Biochemist: What are the two sequences?

Structural biologist: The target is a Sel1 repeat family protein from an unclassified Anderseniella, possibly just one domain: MTSVVIASLMAIPLTVATGGADRAQHPYFLQSATQTNKPVGISQRFKRAQEGDAASQLVVGMKYLELQNYDQALHWFEKSAAQGNVEAQMYLGDAYARGRGVSIDFVKAHMWLSLAAAKGGDEAKNRFQYLLSKMTPGQIAKAQRVADDCASRK

The starting design is a 71-residue minibinder: MSARERAAEVLEELLELYRAGDEEEFRRIAKEHGVYEFLDEEGFRFPPDYDPAADAPPSEILNLLLDALLS

Co-folded model of the target and the binder:
């Protein structure tokens, strides 16, 4: 739906939202004295997201994204991305690059996509390179200074 | 089973029906599992003369349901 359209319009291979943003199967939870390896129920996933689980927060964000609720999707992606979730970082970076649920901000887009590209595979690196191709040298220099300041504070 | 628990259990089925574009079945299942009652209990109210079971698109109901379950 909307996330697929965003990826197509940017001419980069963004992750396509599939199966209600559940492309990655959630880890099984082992249950004492019951059948093991059951998929995590939606109630447990929501509780884990509220408790700060990055993978669960990504799933919640993807469900809002499927419904084209960009404000809520980004809210949950921000929580997940801040914990290093690469897929959430890619979605968040693309949102800042396109102004979906937030104002366009190439510096923030650069920050999130550079983090994703550092840890992720070819998809994350390709999205980062595409962003760089749309930025001016001055914007890139500013974004790099911001990234360096954040890294030195960590 | 509470209304919250019933609504949570049916969420994935409603999402599948939304993806399939099957609005009639979506509305039937949502009504059968008390989704509209749950939303009312959570304080989500619809305008006068607006019947969510007949008038609200599935995407609106799903957004409210997610908000309520995550509140």
């Amino acid at each position: 739906m909307t996330s697929v359209v965003i990826a197509s319009l940017m001419a980069i291979p963004l992750t396509v939202a599939t199966g209600g943003a559940d492309r990655a199967q959630h880890p099984y939870f082992l249950q004492s004295a019951t059948q093991t390896n059951k998929p995590v129920g939606i109630s447990q996933r929501f509780k884990r997201a509220q408790e700060g689980d990055a993978a669960s927060q990504l799933v919640v964000g993807m469900k809002y994204l499927e419904l084209q609720n960009y404000d809520q999707a980004l809210h949950w992606f921000e929580k997940s991305a801040a914990q290093g979730n690469v897929e959430a970082q890619m979605y968040l970076g693309d949102a800042y690059a396109r102004g979906r649920g937030v104002s366009i901000d190439f510096v923030k887009a650069h920050m999130w996509l550079s983090l994703a590209a550092a840890k992720g595979g070819d998809e994350a690196k390709n999205r980062f390179q595409y962003l760089l191709s749309k930025m001016t040298p001055g914007q890139i220099a500013k974004a790099q200074r911001v990234a360096d300041d954040c890294a030195s504070r960590k | 089973m509470s209304a919250r628990e019933r609504a949570a259990e049916v969420l994935e089925e409603l999402l599948e029906l939304y993806r399939a574009g099957d609005e009639e079945e979506f509305r039937r299942i949502a009504k059968e599992h008390g989704v509209y009652e749950f939303l009312d209990e959570e304080g989500f109210r619809f305008p006068p003369d607006y019947d969510p079971a007949a008038d609200a698109p599935p995407s609106e109901i799903l957004n409210l349901l997610l908000d309520a379950l995550l509140s």

Biochemist: Where do they meet?

Structural biologist: Binder helices 1 and 4 face a mostly helical site. The target offers nonpolar Ile42, Val60 and Leu67, aromatic Phe46, Tyr64 and Trp76, polar Ser43 and Gln50, and charged Lys63 and Glu66, with Gln68 and Asn69 in a loop. All structures and changes in binding here are predictions, not measurements.

Biochemist: What does Leu15→Met do in binder helix 1?

Structural biologist: It is predicted to stabilize the complex. Leucine rests against target Lys63, whereas methionine reaches target Glu66 and Leu67. Binder Arg19 also stops crowding Lys63, so better packing and less repulsion between positive charges may both contribute. Met15 joins the parent sequence, the best design so far, against which each round is compared.

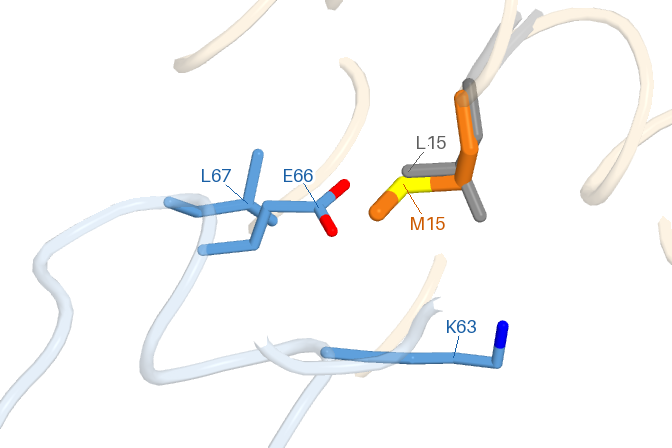
Leu15→Met beside target Lys63, Glu66 and Leu67, with the old side chain gray, the new one orange and target residues blue. Each close-up shows one of several predicted models, with close polar atoms joined by dashes; the discussion ignores those that don't recur across predictions.

Biochemist: And Ala8→Asn in helix 1, with Leu66→Val and Asp67→Arg in helix 4?

Structural biologist: Predicted binding is greatly reduced. Asn8 adds a hydrogen bond to target Ser43, but the shorter Val66 keeps only Tyr64 from leucine's contacts with target Phe46, Lys63, Tyr64 and Leu67. Arg67 merely grazes Tyr64, giving up the aspartate's hydrogen bonds. The losses probably outweigh the gain, and the parent sequence stays.

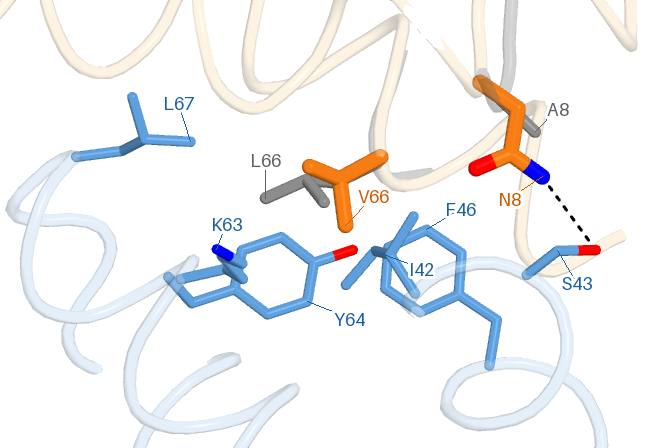
Leu66→Val and Ala8→Asn with target Ser43, Phe46, Lys63, Tyr64 and Leu67.

Biochemist: How about Asn63→Ser in helix 4?

Structural biologist: The modelled interaction gets weaker. Serine still hydrogen-bonds to target Asn69, but loses asparagine's packing against target Leu67, and the binder shifts. The extra length seems to matter, so Asn63 remains.

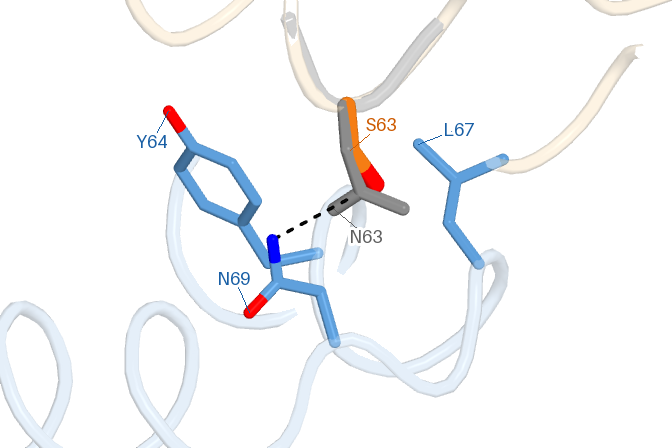
Asn63→Ser near target Tyr64, Leu67 and Asn69, with the old binder laid onto the new pose.

Biochemist: Further along that helix, Leu69→Phe?

Structural biologist: The calculation disfavors it. Both side chains lie against target Phe46, so the ring finds no new partner. The contacts don't explain the loss, and leucine is kept.

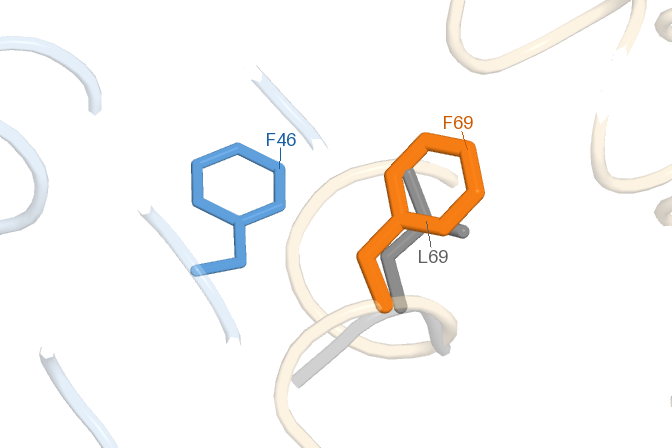
Leu69→Phe next to target Phe46.

Biochemist: What happens with Leu11→Met in helix 1?

Structural biologist: It is expected to reduce affinity. In the parent sequence, leucine sits against target Phe46 and Lys63. Methionine leaves Phe46 and only brushes Lys63 as the binder moves. Its slender, flexible chain may fill this space less well, and it is dropped.

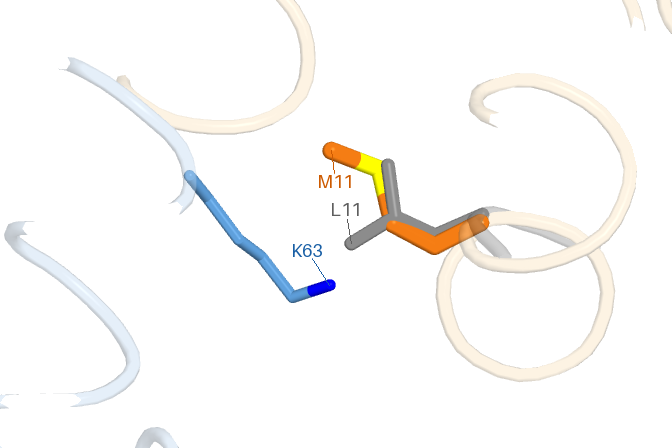
Leu11→Met near target Lys63, with the old binder laid onto the new pose.

Biochemist: And Leu70→Arg, at the end of helix 4?

Structural biologist: That is predicted to destabilize the complex severely. Leucine nestles among target Phe46, Val60, Tyr64 and Trp76, with a backbone hydrogen bond to target Gln50. The variant cannot be placed reliably, so its contacts are unknown, but burying a charge in such greasy surroundings would plausibly be costly. Leu70 stays.

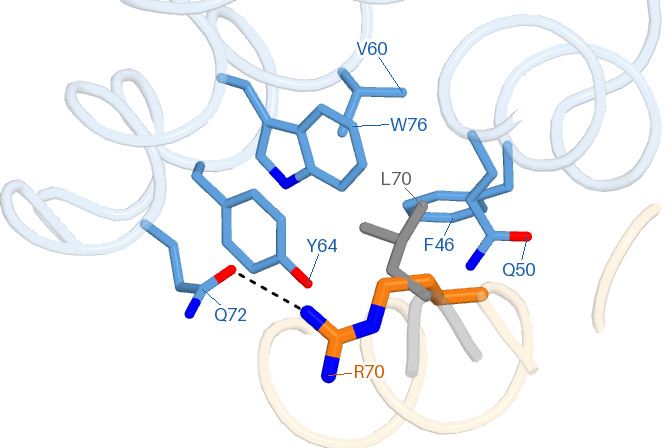
Leu70→Arg with target Phe46, Gln50, Val60, Tyr64 and Trp76.

Biochemist: What about Ala8→His, Ser59→Trp and Leu62→Ile together?

Structural biologist: The set is strongly disfavored by the calculation, and no dependable binding arrangement emerges. In the parent sequence, Ala8 touches target Ser43, while on helix 4 Leu62 leans on target Leu67 and Ser59 skims it. Bulky rings or altered branching could spoil that fit, but no single mutation can be blamed. None is kept.

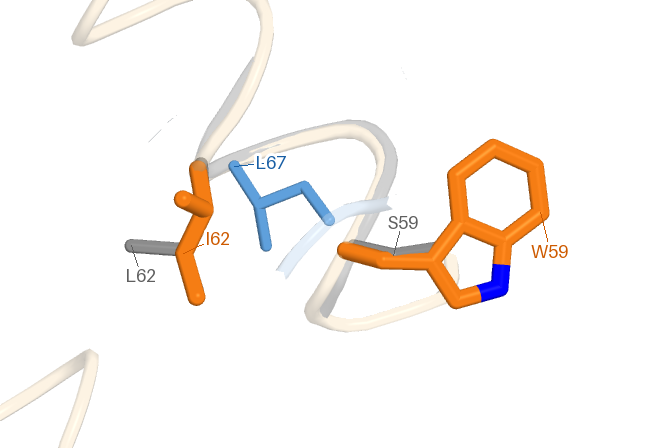
Ser59→Trp and Leu62→Ile near target Leu67, with the variant laid onto the earlier pose.

Biochemist: Then Glu12→Ala, Leu66→Met and Ser71→Met?

Structural biologist: The modelled interaction gets much weaker, with the binder's position left uncertain. Alanine cannot make the salt bridge from Glu12, in helix 1, to target Lys63. Met66 replaces a well-packed leucine, while the terminal Ser71 hardly meets target Gln50. The first two changes look the likelier causes, and all three are discarded.

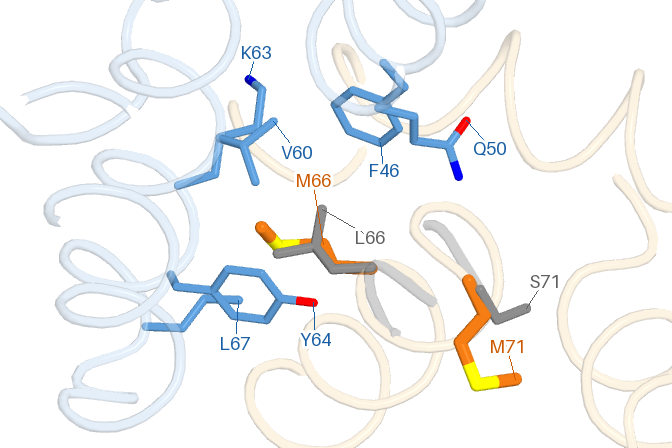
Leu66→Met and Ser71→Met with target Phe46, Gln50, Lys63, Tyr64 and Leu67, the variant laid onto the earlier pose.

Biochemist: How does Glu12→Asn fare with Leu70→His?

Structural biologist: The pair is expected to reduce affinity sharply, and yields no trustworthy pose. Asparagine lacks the charge that pairs with target Lys63, and histidine brings a polar ring to leucine's hydrophobic pocket. Either could be responsible. The parent sequence stands.

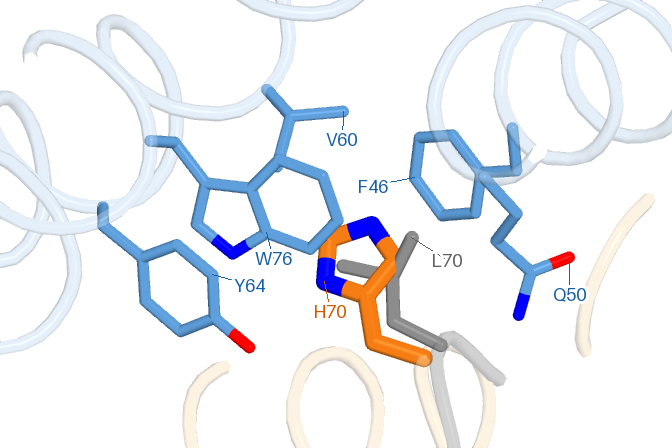
Leu70→His among target Phe46, Gln50, Val60, Tyr64 and Trp76, with the variant laid onto the earlier pose.

Biochemist: And Leu11→Ile, Asp67→Met and Leu70→Met?

Structural biologist: Predicted binding falls a long way, and the binder shifts. Ile11 keeps target Phe46 but loses Lys63. Met67 packs against target Tyr64 and retains the backbone hydrogen bond, but not the side-chain one. Met70 still touches target Phe46, Val60 and Trp76, yet leaves Tyr64 and trades the hydrogen bond to Gln50 for simple contact. These losses may add up, and the set is rejected.

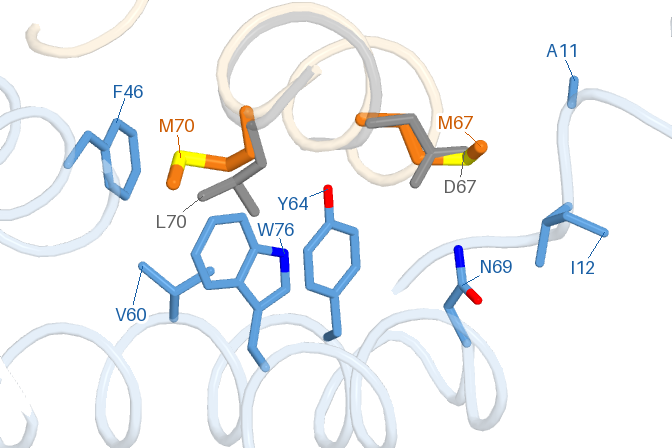
Leu70→Met and Asp67→Met with target Phe46, Val60, Tyr64 and Trp76, the old binder laid onto the new pose.

Biochemist: What of Leu11→Phe, Asp55→Lys and Asp67→Thr?

Structural biologist: Together they are expected to enhance affinity. Phe11 keeps leucine's partners, target Phe46 and Lys63, perhaps covering them more fully. Thr67 preserves the hydrogen bonding to target Tyr64 without a charge. Loop position 55 has no lasting target contact either way. Binder Asn63 gains a hydrogen bond to the backbone of target Leu67, although binder Arg19 is again close to target Lys63. The credit cannot be divided, and all three enter the parent sequence.

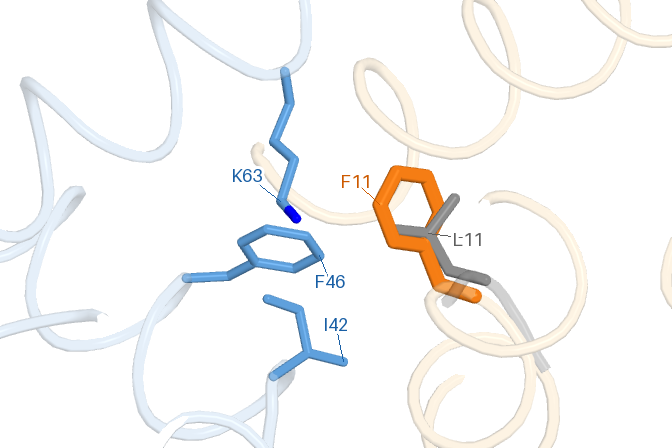
Leu11→Phe with target Ile42, Phe46 and Lys63.

Biochemist: Ser2→Thr, near the amino terminus?

Structural biologist: Predicted binding is essentially unchanged. Neither residue makes steady contact with the target from this loop, so the added methyl group presumably has little to act on. Serine stays.

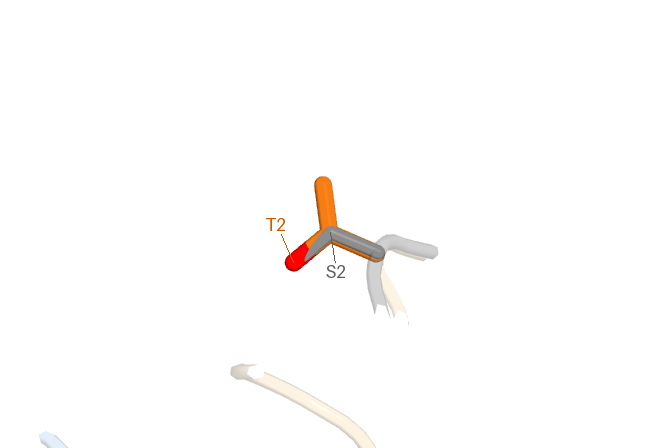
Ser2→Thr, with the old binder laid onto the new pose and no target residue near enough to draw.

Biochemist: And Phe11→Ile?

Structural biologist: This is predicted to destabilize the complex. Isoleucine holds on to target Phe46 and picks up Ile42, but loses Lys63, as it does in the earlier combination. Spanning Phe46 and the hydrocarbon stem of Lys63 appears more useful, so phenylalanine remains.

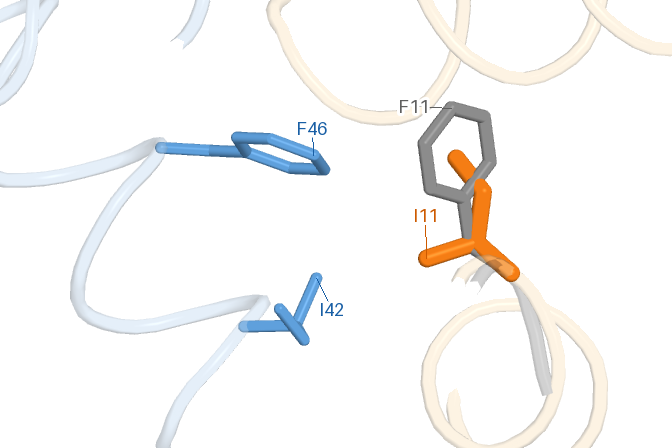
Phe11→Ile beside target Ile42 and Phe46, with the old binder laid onto the new pose.

Biochemist: What about Phe11→Trp with Thr67→Leu?

Structural biologist: The calculation disfavors them heavily and settles on no clear pose. Tryptophan may be too large for the space by target Phe46 and Lys63, and leucine's side chain cannot hydrogen-bond to target Tyr64. Their effects cannot be separated, and neither is adopted.

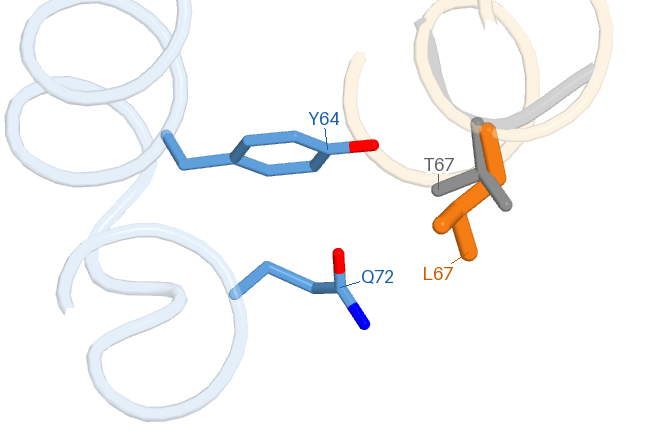
Thr67→Leu near target Tyr64 and Gln72, with the variant laid onto the earlier pose.

Biochemist: And Glu12→Asp with Leu66→Trp?

Structural biologist: Predicted binding is far weaker, and the placement is unreliable. Glu12 packs against target Ile42 and pairs with Lys63; aspartate keeps the charge but may fall short. Tryptophan could crowd the spot Leu66 fills among target Phe46, Lys63 and Tyr64. Both explanations are tentative, and the parent sequence is retained.

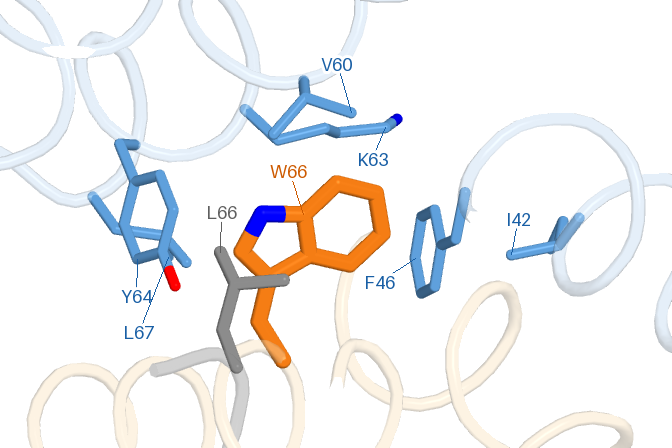
Leu66→Trp with target Ile42, Phe46, Val60, Lys63, Tyr64 and Leu67.

Biochemist: What do Glu42→Asn and Ser59→Arg do?

Structural biologist: The modelled interaction gets stronger. Where serine only skims target Leu67, arginine's long chain lies against both Leu67 and Gln68, and the pose adjusts. Binder position 42, in helix 3, has no steady target contact before or after. The added packing is a plausible cause, though neither mutation is tested alone. Both are carried forward.

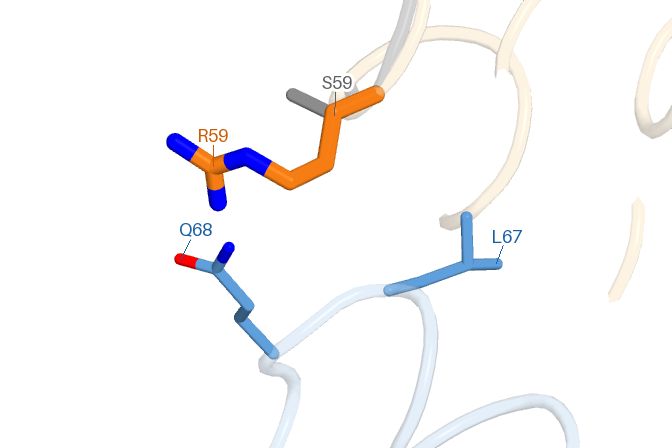
Ser59→Arg against target Leu67 and Gln68, with the old binder laid onto the new pose.

Biochemist: Which design is best overall?

Structural biologist: That last one, carrying Leu11→Phe, Leu15→Met, Glu42→Asn, Asp55→Lys, Ser59→Arg and Asp67→Thr. Its interface is modelled with confidence, and its predicted binding is greatly improved over the start: MSARERAAEVFEELMELYRAGDEEEFRRIAKEHGVYEFLDENGFRFPPDYDPAAKAPPREILNLLLTALLS

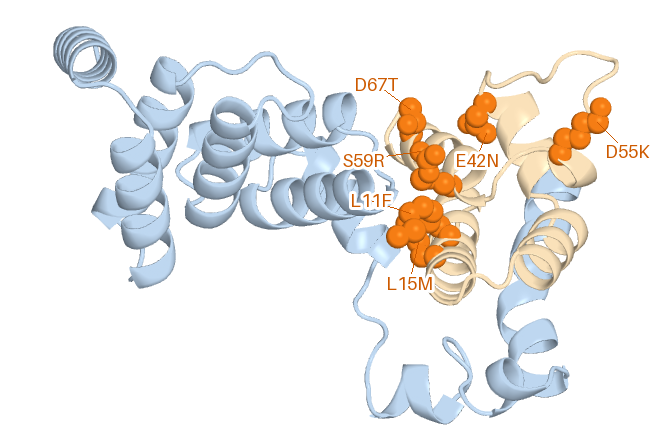
The final complex, target pale blue and binder pale orange, with side chains that differ from the start as orange spheres.

Biochemist: So what does this target want from a binder?

Structural biologist: The predictions favor a hydrophobic center around target Phe46 and Tyr64, supplied by binder leucines at 66, 69 and 70 and phenylalanine at 11. Target Leu67 is covered by binder Met15, Tyr18, Leu62 and the long Arg59. At the polar edges, the favored design pairs binder Glu12 with target Lys63 and binder Arg19 with target Glu66. It also has asparagine at 63, reaching target Leu67 and Asn69, and a small hydrogen-bonding residue at 67 for target Tyr64.

The predictions argue against arginine at binder position 70, phenylalanine at 69, serine at 63, and methionine or isoleucine at 11. Replacing binder Glu12 or Leu66, enlarging Ala8, or putting tryptophan at 11 or 59 also looks risky, though that evidence comes only from combined mutations.